# Designing a minibinder against a Methylomonas transglycosylase

The target is a transglycosylase from Methylomonas, possibly just one domain of the protein. Its site combines helical surface with loops that carry tryptophans and prolines, bordered by charged residues.

Target sequence: MVSSFSNELSWAAENQSSERSASILSAKSLLQTTVWGDVAARHQLDPYVLYAVALIESRNHHQKNQVTPWPWALNHAGKAIITTNKQDAIIQLKQLLKEGNRNVDIGIMQVNLRWHGHRVDKPEQLLDPTTNLEIGAELLAKAIQSSPDNFALGVGRYYNWKNIPAAIEYGQNVITLAAHIRTII

Starting 70-residue minibinder: METIDERALRLYRESRPEGARVLDDDGRTVTFEVDDEETGGYVIFTAVLDDRGEYKLLSFMKVPRDERRQ

Predicted complex (target, then binder):
Amino acid sequence: MVSSFSNELSWAAENQSSERSASILSAKSLLQTTVWGDVAARHQLDPYVLYAVALIESRNHHQKNQVTPWPWALNHAGKAIITTNKQDAIIQLKQLLKEGNRNVDIGIMQVNLRWHGHRVDKPEQLLDPTTNLEIGAELLAKAIQSSPDNFALGVGRYYNWKNIPAAIEYGQNVITLAAHIRTII
Amino acid sequence: METIDERALRLYRESRPEGARVLDDDGRTVTFEVDDEETGGYVIFTAVLDDRGEYKLLSFMKVPRDERRQ
């Protein structure tokens, strides 16, 4: 039986001396030992900032059981559609497309199909977690680079490029969340 | 000390198909669930192949016990 996986990560992070230095590096590199670390490194991103964006984008606050970013997530017209596997997410995406909807945020980074669908051959390829995360990371890196003197604005441009107050608020929320995640992982 | 990634993937490798129920596997991404004896529910994991051909955990979702599963 699997029990308390998230709690074990928390406990594993904190309690050994020179092993504490190795454990602290392992705990701080938990994201770095995952796909998040690999993708963040390719895009010269802080992996905790990347992970925090993914949490904000794809963790549905109305689903208490969703602890991490989630790849099988769609959003259309402010309504989240969460499935337990890829094939069910593809079915839901195809239904939205059949209804004529292309303003759909897709996957673990909530990549918008209308604006970014040109990056893939078929819309359902945006559900592939590796593809989605690479595209999202590229977009985030470009947003950050657009505002070298104001990091919160840069991060927030992932959410809203033109509305500066909204971008800064989003970016500050990401920065705060990333800092918190760094203390517990 | 075993991280949650290592434990989840070990359970997948050691218990498949009996201990880890595969929901979806497209050759690059696998989604699977295991029983959560502590809560009586399930944990659903998603893992992806990295560039080295090793599965790394991407995400998990705890599914708590509810009346329909009793």

All structures and effects on binding here are computed, not measured. Each candidate mutates the best design so far, called the parent, and is compared with it. Mutations always refer to binder residues.

## Strand 4 and its neighbors

Consider F45A with M61E, a pair predicted to worsen binding. In the parent, binder M61 lies against target Q66 and W70, while F45 has no consistent target contact. The candidate cannot be docked with confidence. A charge beside the tryptophan may be costly, or losing the phenylalanine may weaken the binder's fold.

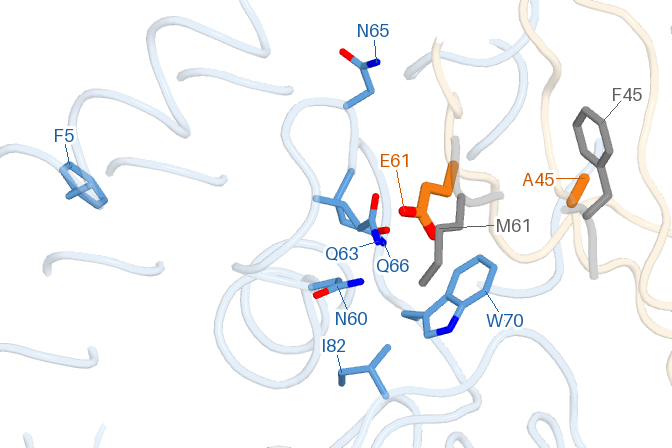
M61E and F45A near target Q66 and W70, with old side chains gray, new ones orange and target residues blue. In every panel, a dashed line is a polar contact in that particular model; the text goes by what most predictions agree on, which may be fewer bonds.

In this model, K56R with K62W appears to leave the binder better at binding the target. R56 still touches target T34 but lacks the lysine's salt bridge to D38. W62 only grazes target N65, where there was a backbone hydrogen bond. The binder shifts, and its D50 no longer sits near the like-charged target D38, which may be the benefit. Both mutations enter the parent.

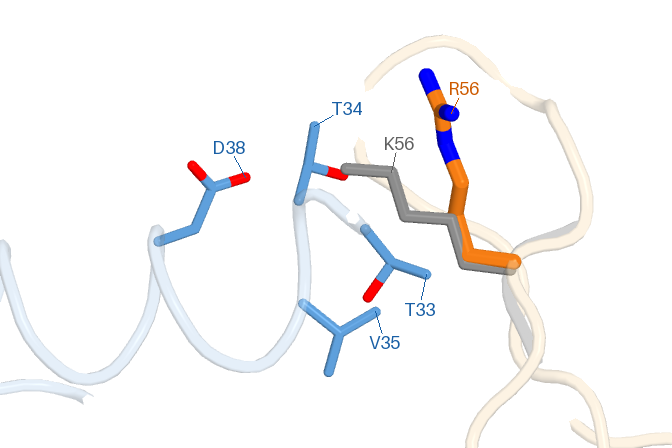
K56R beside target T33, T34, V35 and D38.

## Helix 1 and the sheet's contacts

If L9E and D50N are made, predicted binding is comparable. E9 gains a hydrogen bond to target S29, while position 50 has no lasting contact before or after. An exposed hydrogen bond may gain little over one to water. The parent stays.

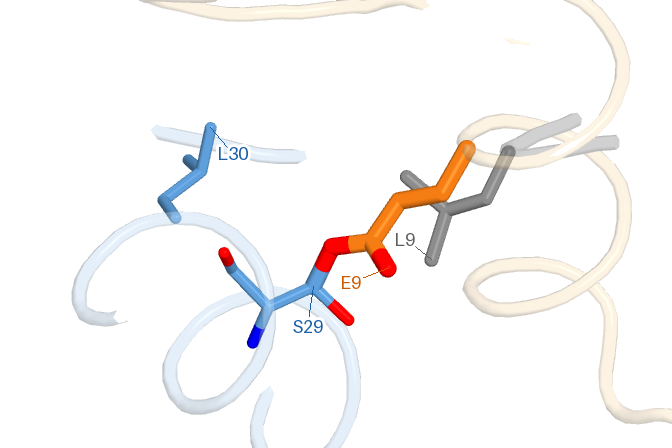
L9E beside target S29 and L30.

Modelled binding after D5E and D51L is about the same. The longer E5 rests on target V67, which the aspartate only brushed, and L51 gives up a marginal contact with target R42. Neither mutation is kept.

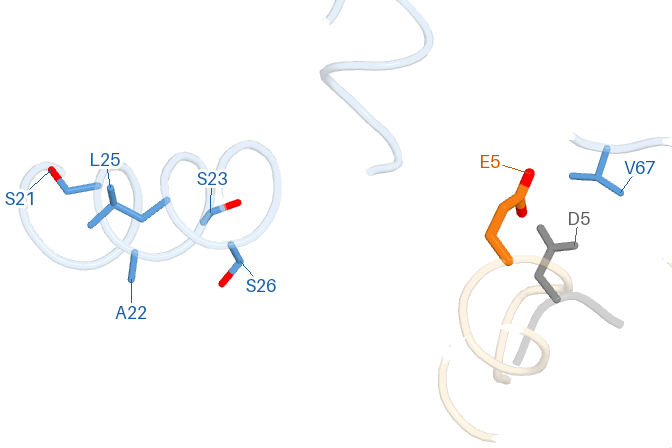
D5E near target A22, S26 and V67.

With D5K and S59A in place, the binder is predicted to roughly match the parent. K5 loses the faint contact with target V67. On strand 4, A59 settles against target W70, and binder T46 gains a hydrogen bond to target W72. Position 5 seems to tolerate either charge, and the parent is unchanged.

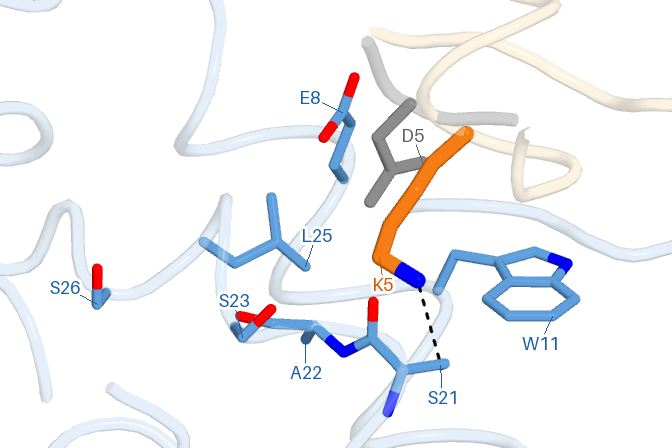
D5K near target E8, A22 and S26.

Consider L58A with F60H, which is expected to make binding far worse. In the parent, L58 nestles among target W36, P71, I108 and P129; alanine makes only a backbone hydrogen bond to W36. H60 keeps its packing and backbone bond with target T68 but loses V67. Stripping away hydrophobic contact probably explains the drop, though the mutations' shares cannot be separated.

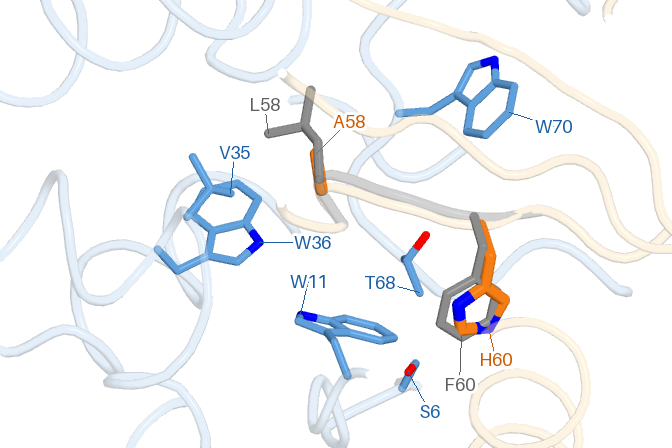
F60H and L58A near target W36, T68 and W70, with the old binder superimposed on the new pose.

In this model, I44L with R52Q appears to leave the binder worse at binding. On strand 3, L44 meets target W70 and T84 just as isoleucine did, and loop position 52 has no consistent contact either way. The binder moves, but the contacts do not explain the loss.

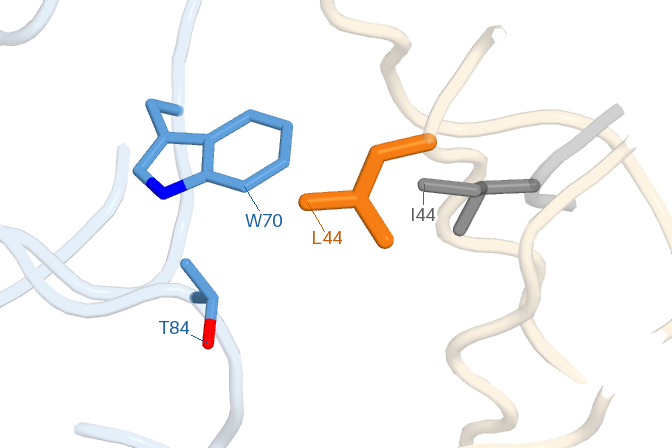
I44L beside target W70 and T84.

If D5Y and T31Y are made, predicted binding is poorer. Y5 reaches target I184 and I185 as the binder repositions. On strand 2, Y31 still touches target N85 but lacks the threonine's hydrogen bond to W72. Binder D24 loses its bond to the target Q87 backbone, and binder I44 leaves target T84. New contacts near target T33 and V35 apparently do not compensate.

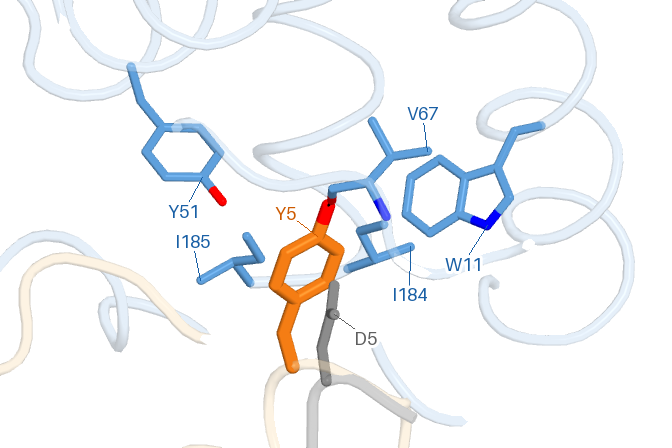
D5Y near target V67, I184 and I185, with the old binder superimposed on the new pose.

## Strand 1 and the following loop

Computed binding after L23M and R52V is weaker. M23 loses the leucine's light touch on target T84 and N85, and V52, like the arginine, makes no lasting contact. These small changes explain little, although both tested replacements of R52 come with poorer predictions.

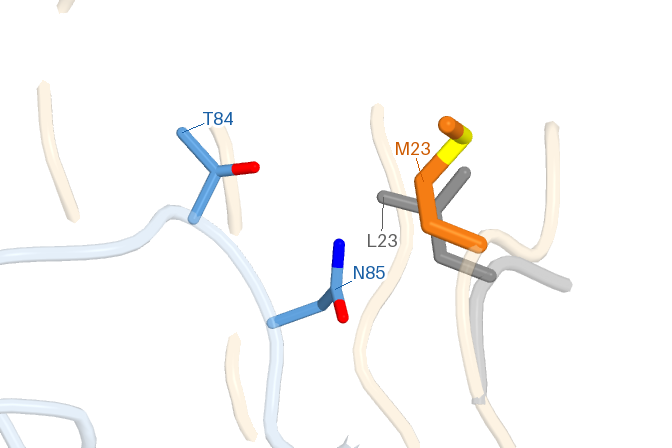
L23M beside target T84 and N85.

With L23W and D26N in place, the binder is predicted to fall far below the parent. No reliable bound arrangement emerges. Binder D26 normally forms a salt bridge with target K86, which neutral asparagine cannot do, and tryptophan may be too bulky beside target T84 and N85.

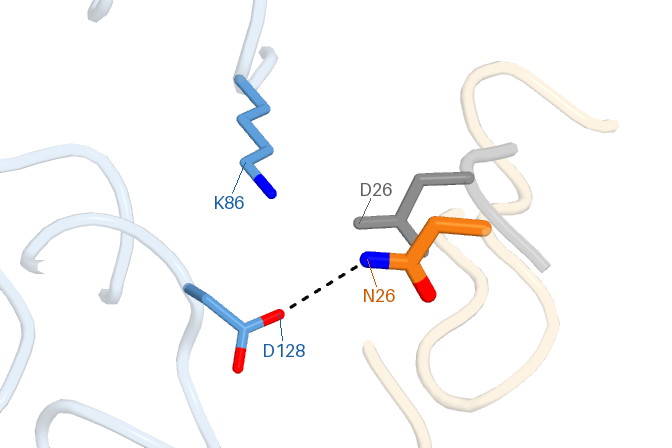
D26N near target K86 and D128.

Consider D24W with F60H, also predicted to worsen binding greatly. The model again cannot place the binder confidently. In the parent, D24 fits against target N85 and K86 and hydrogen bonds to the Q87 backbone, a role tryptophan is poorly shaped for. F60H now features in two large losses, but always with another mutation.

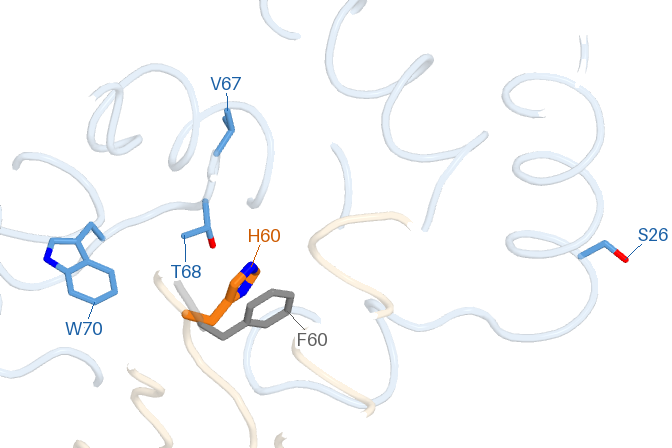
F60H near target S26, V67, T68 and W70.

## The face toward target W70 and W72

In this model, D51W with M61F appears to leave the binder worse at binding. W51 loses a slight contact with target R42. F61 keeps target W70 but not Q66, and binder T31 leaves target N85. Flexible, uncharged methionine may fit here better than a rigid ring or the earlier glutamate.

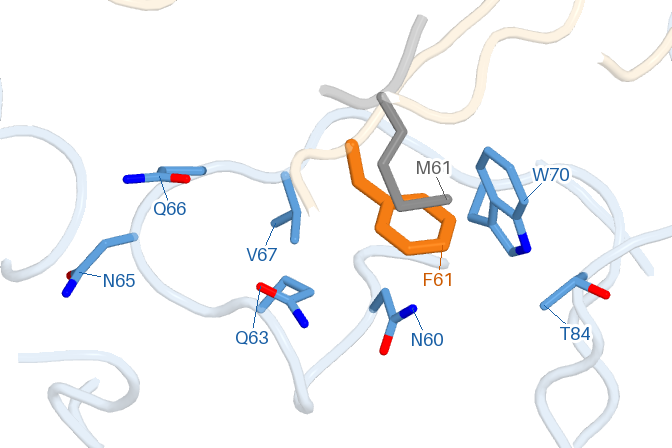
M61F near target Q66 and W70.

If T29M and T46V are made, binding is predicted to be better. On strand 2, M29 keeps target W72 and P129 and adds K86. On strand 3, V46 extends from target P71 alone to W70 and W72 as well. Replacing polar hydroxyls with hydrophobic groups plausibly suits these rings. As the binder shifts, its S59 gains a hydrogen bond to the target P69 backbone and its L58 leaves target P71. This candidate becomes the parent.

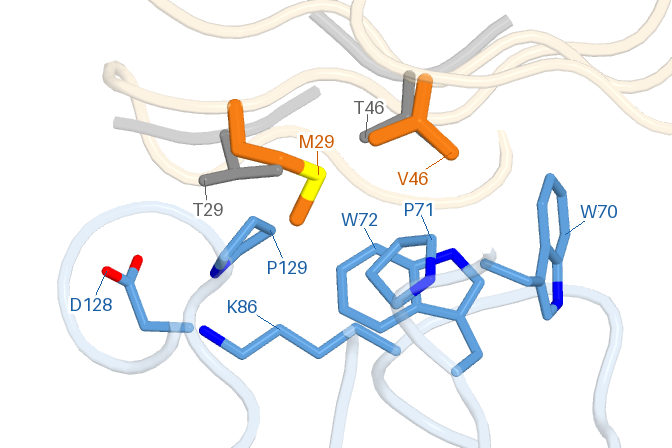
T29M and T46V among target W70, P71, W72, K86 and P129.

## The flanks of the site

Predicted binding after E6W and L57Y is weaker. Neither position had a consistent contact; now W6 lies on target I184 and I185, and Y57 skims target T34, Y51 and T68. The binder moves, and its D24 loses hold of target N85 and K86. As with D5Y, reaching the target's C-terminus seems to cost contacts at the opposite edge.

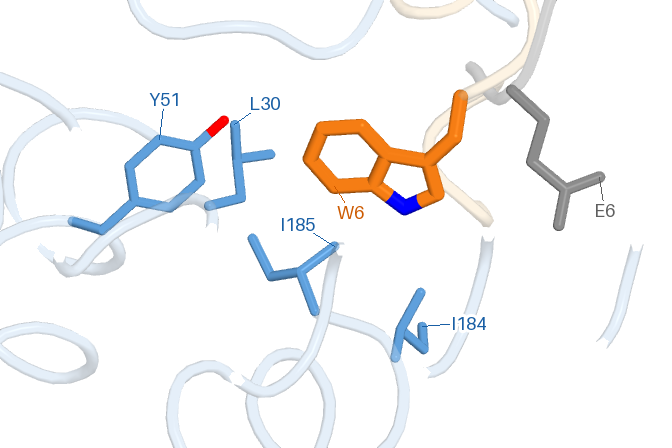
E6W near target I184 and I185, with the old binder superimposed on the new pose.

With D26E and E67D in place, the binder is expected to underperform the parent. E26 keeps the salt bridge to target K86 and adds packing there, while position 67 makes no stable contact. However, binder R28 loses its salt bridge to target D128, and binder T31 its hydrogen bond to target W72. The longer acid may disturb this edge despite having the same charge.

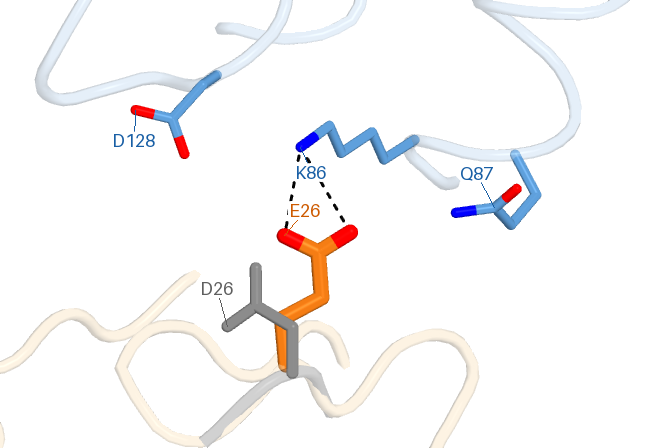
D26E near target K86, Q87 and D128, with the old binder superimposed on the new pose.

Consider R56Q with S59G, a pair predicted to improve binding. R56 has no dependable contact in this parent, whereas Q56 rests on target T33 and V35. G59 gives up the serine's hydrogen bond to target P69 and only brushes W70. Removing that side chain may let strand 4 reseat: binder L57 now meets target L30, and binder R52 forms a salt bridge with target D38. Both mutations are kept.

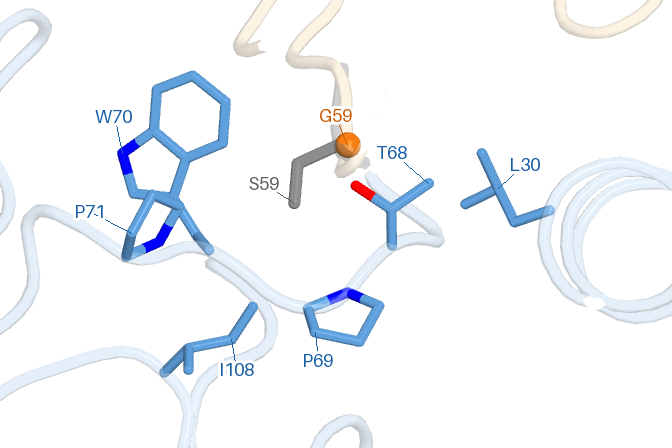
S59G near target L30, T68, P69 and W70.

## The complete interface

The best design overall carries T29M, T46V, R56Q, S59G and K62W. It is predicted to bind far better than the start, with a confidently modelled interface.

Final sequence: METIDERALRLYRESRPEGARVLDDDGRMVTFEVDDEETGGYVIFVAVLDDRGEYQLLGFMWVPRDERRQ

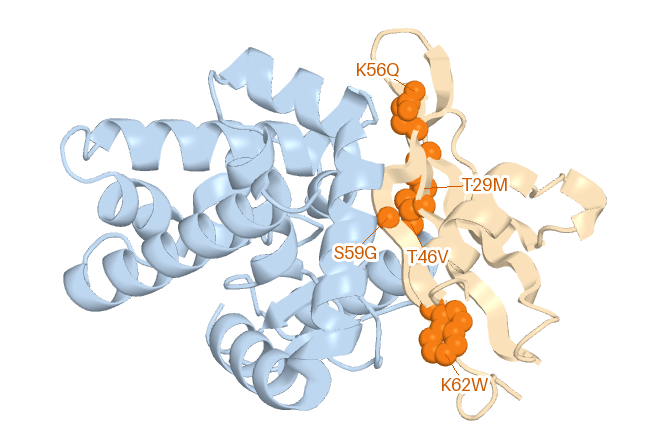
The whole final complex, with the target pale blue, the binder pale orange and side chains that differ from the start shown as orange spheres.

Since every candidate pairs mutations, the preferences at single positions are inferences. The predictions favor a hydrophobic sheet face, with binder M29, I44 and V46 covering the target W70–W72 loop and binder V48 on target V35 and P129. Strand 4 appears to need a full aliphatic side chain at 58 against target W36, I108 and P129, phenylalanine at 60 by V67 and T68, and methionine at 61 on Q66 and W70. It also accommodates neutral glutamine at 56, a small residue at 59 and tryptophan at 62.

At the edges, the predictions favor short polar residues: binder D24 by target N85–Q87, binder D26 paired with target K86, and binder T31 bonded to target W72. Binder R52 supplies a positive partner for target D38. Avoid shrinking 58, putting histidine at 60, altering the aspartates at 24 and 26, or adding aromatics at 5, 6, 23 or 31. Candidates with those changes all have poorer predicted binding, even when they gain new contacts.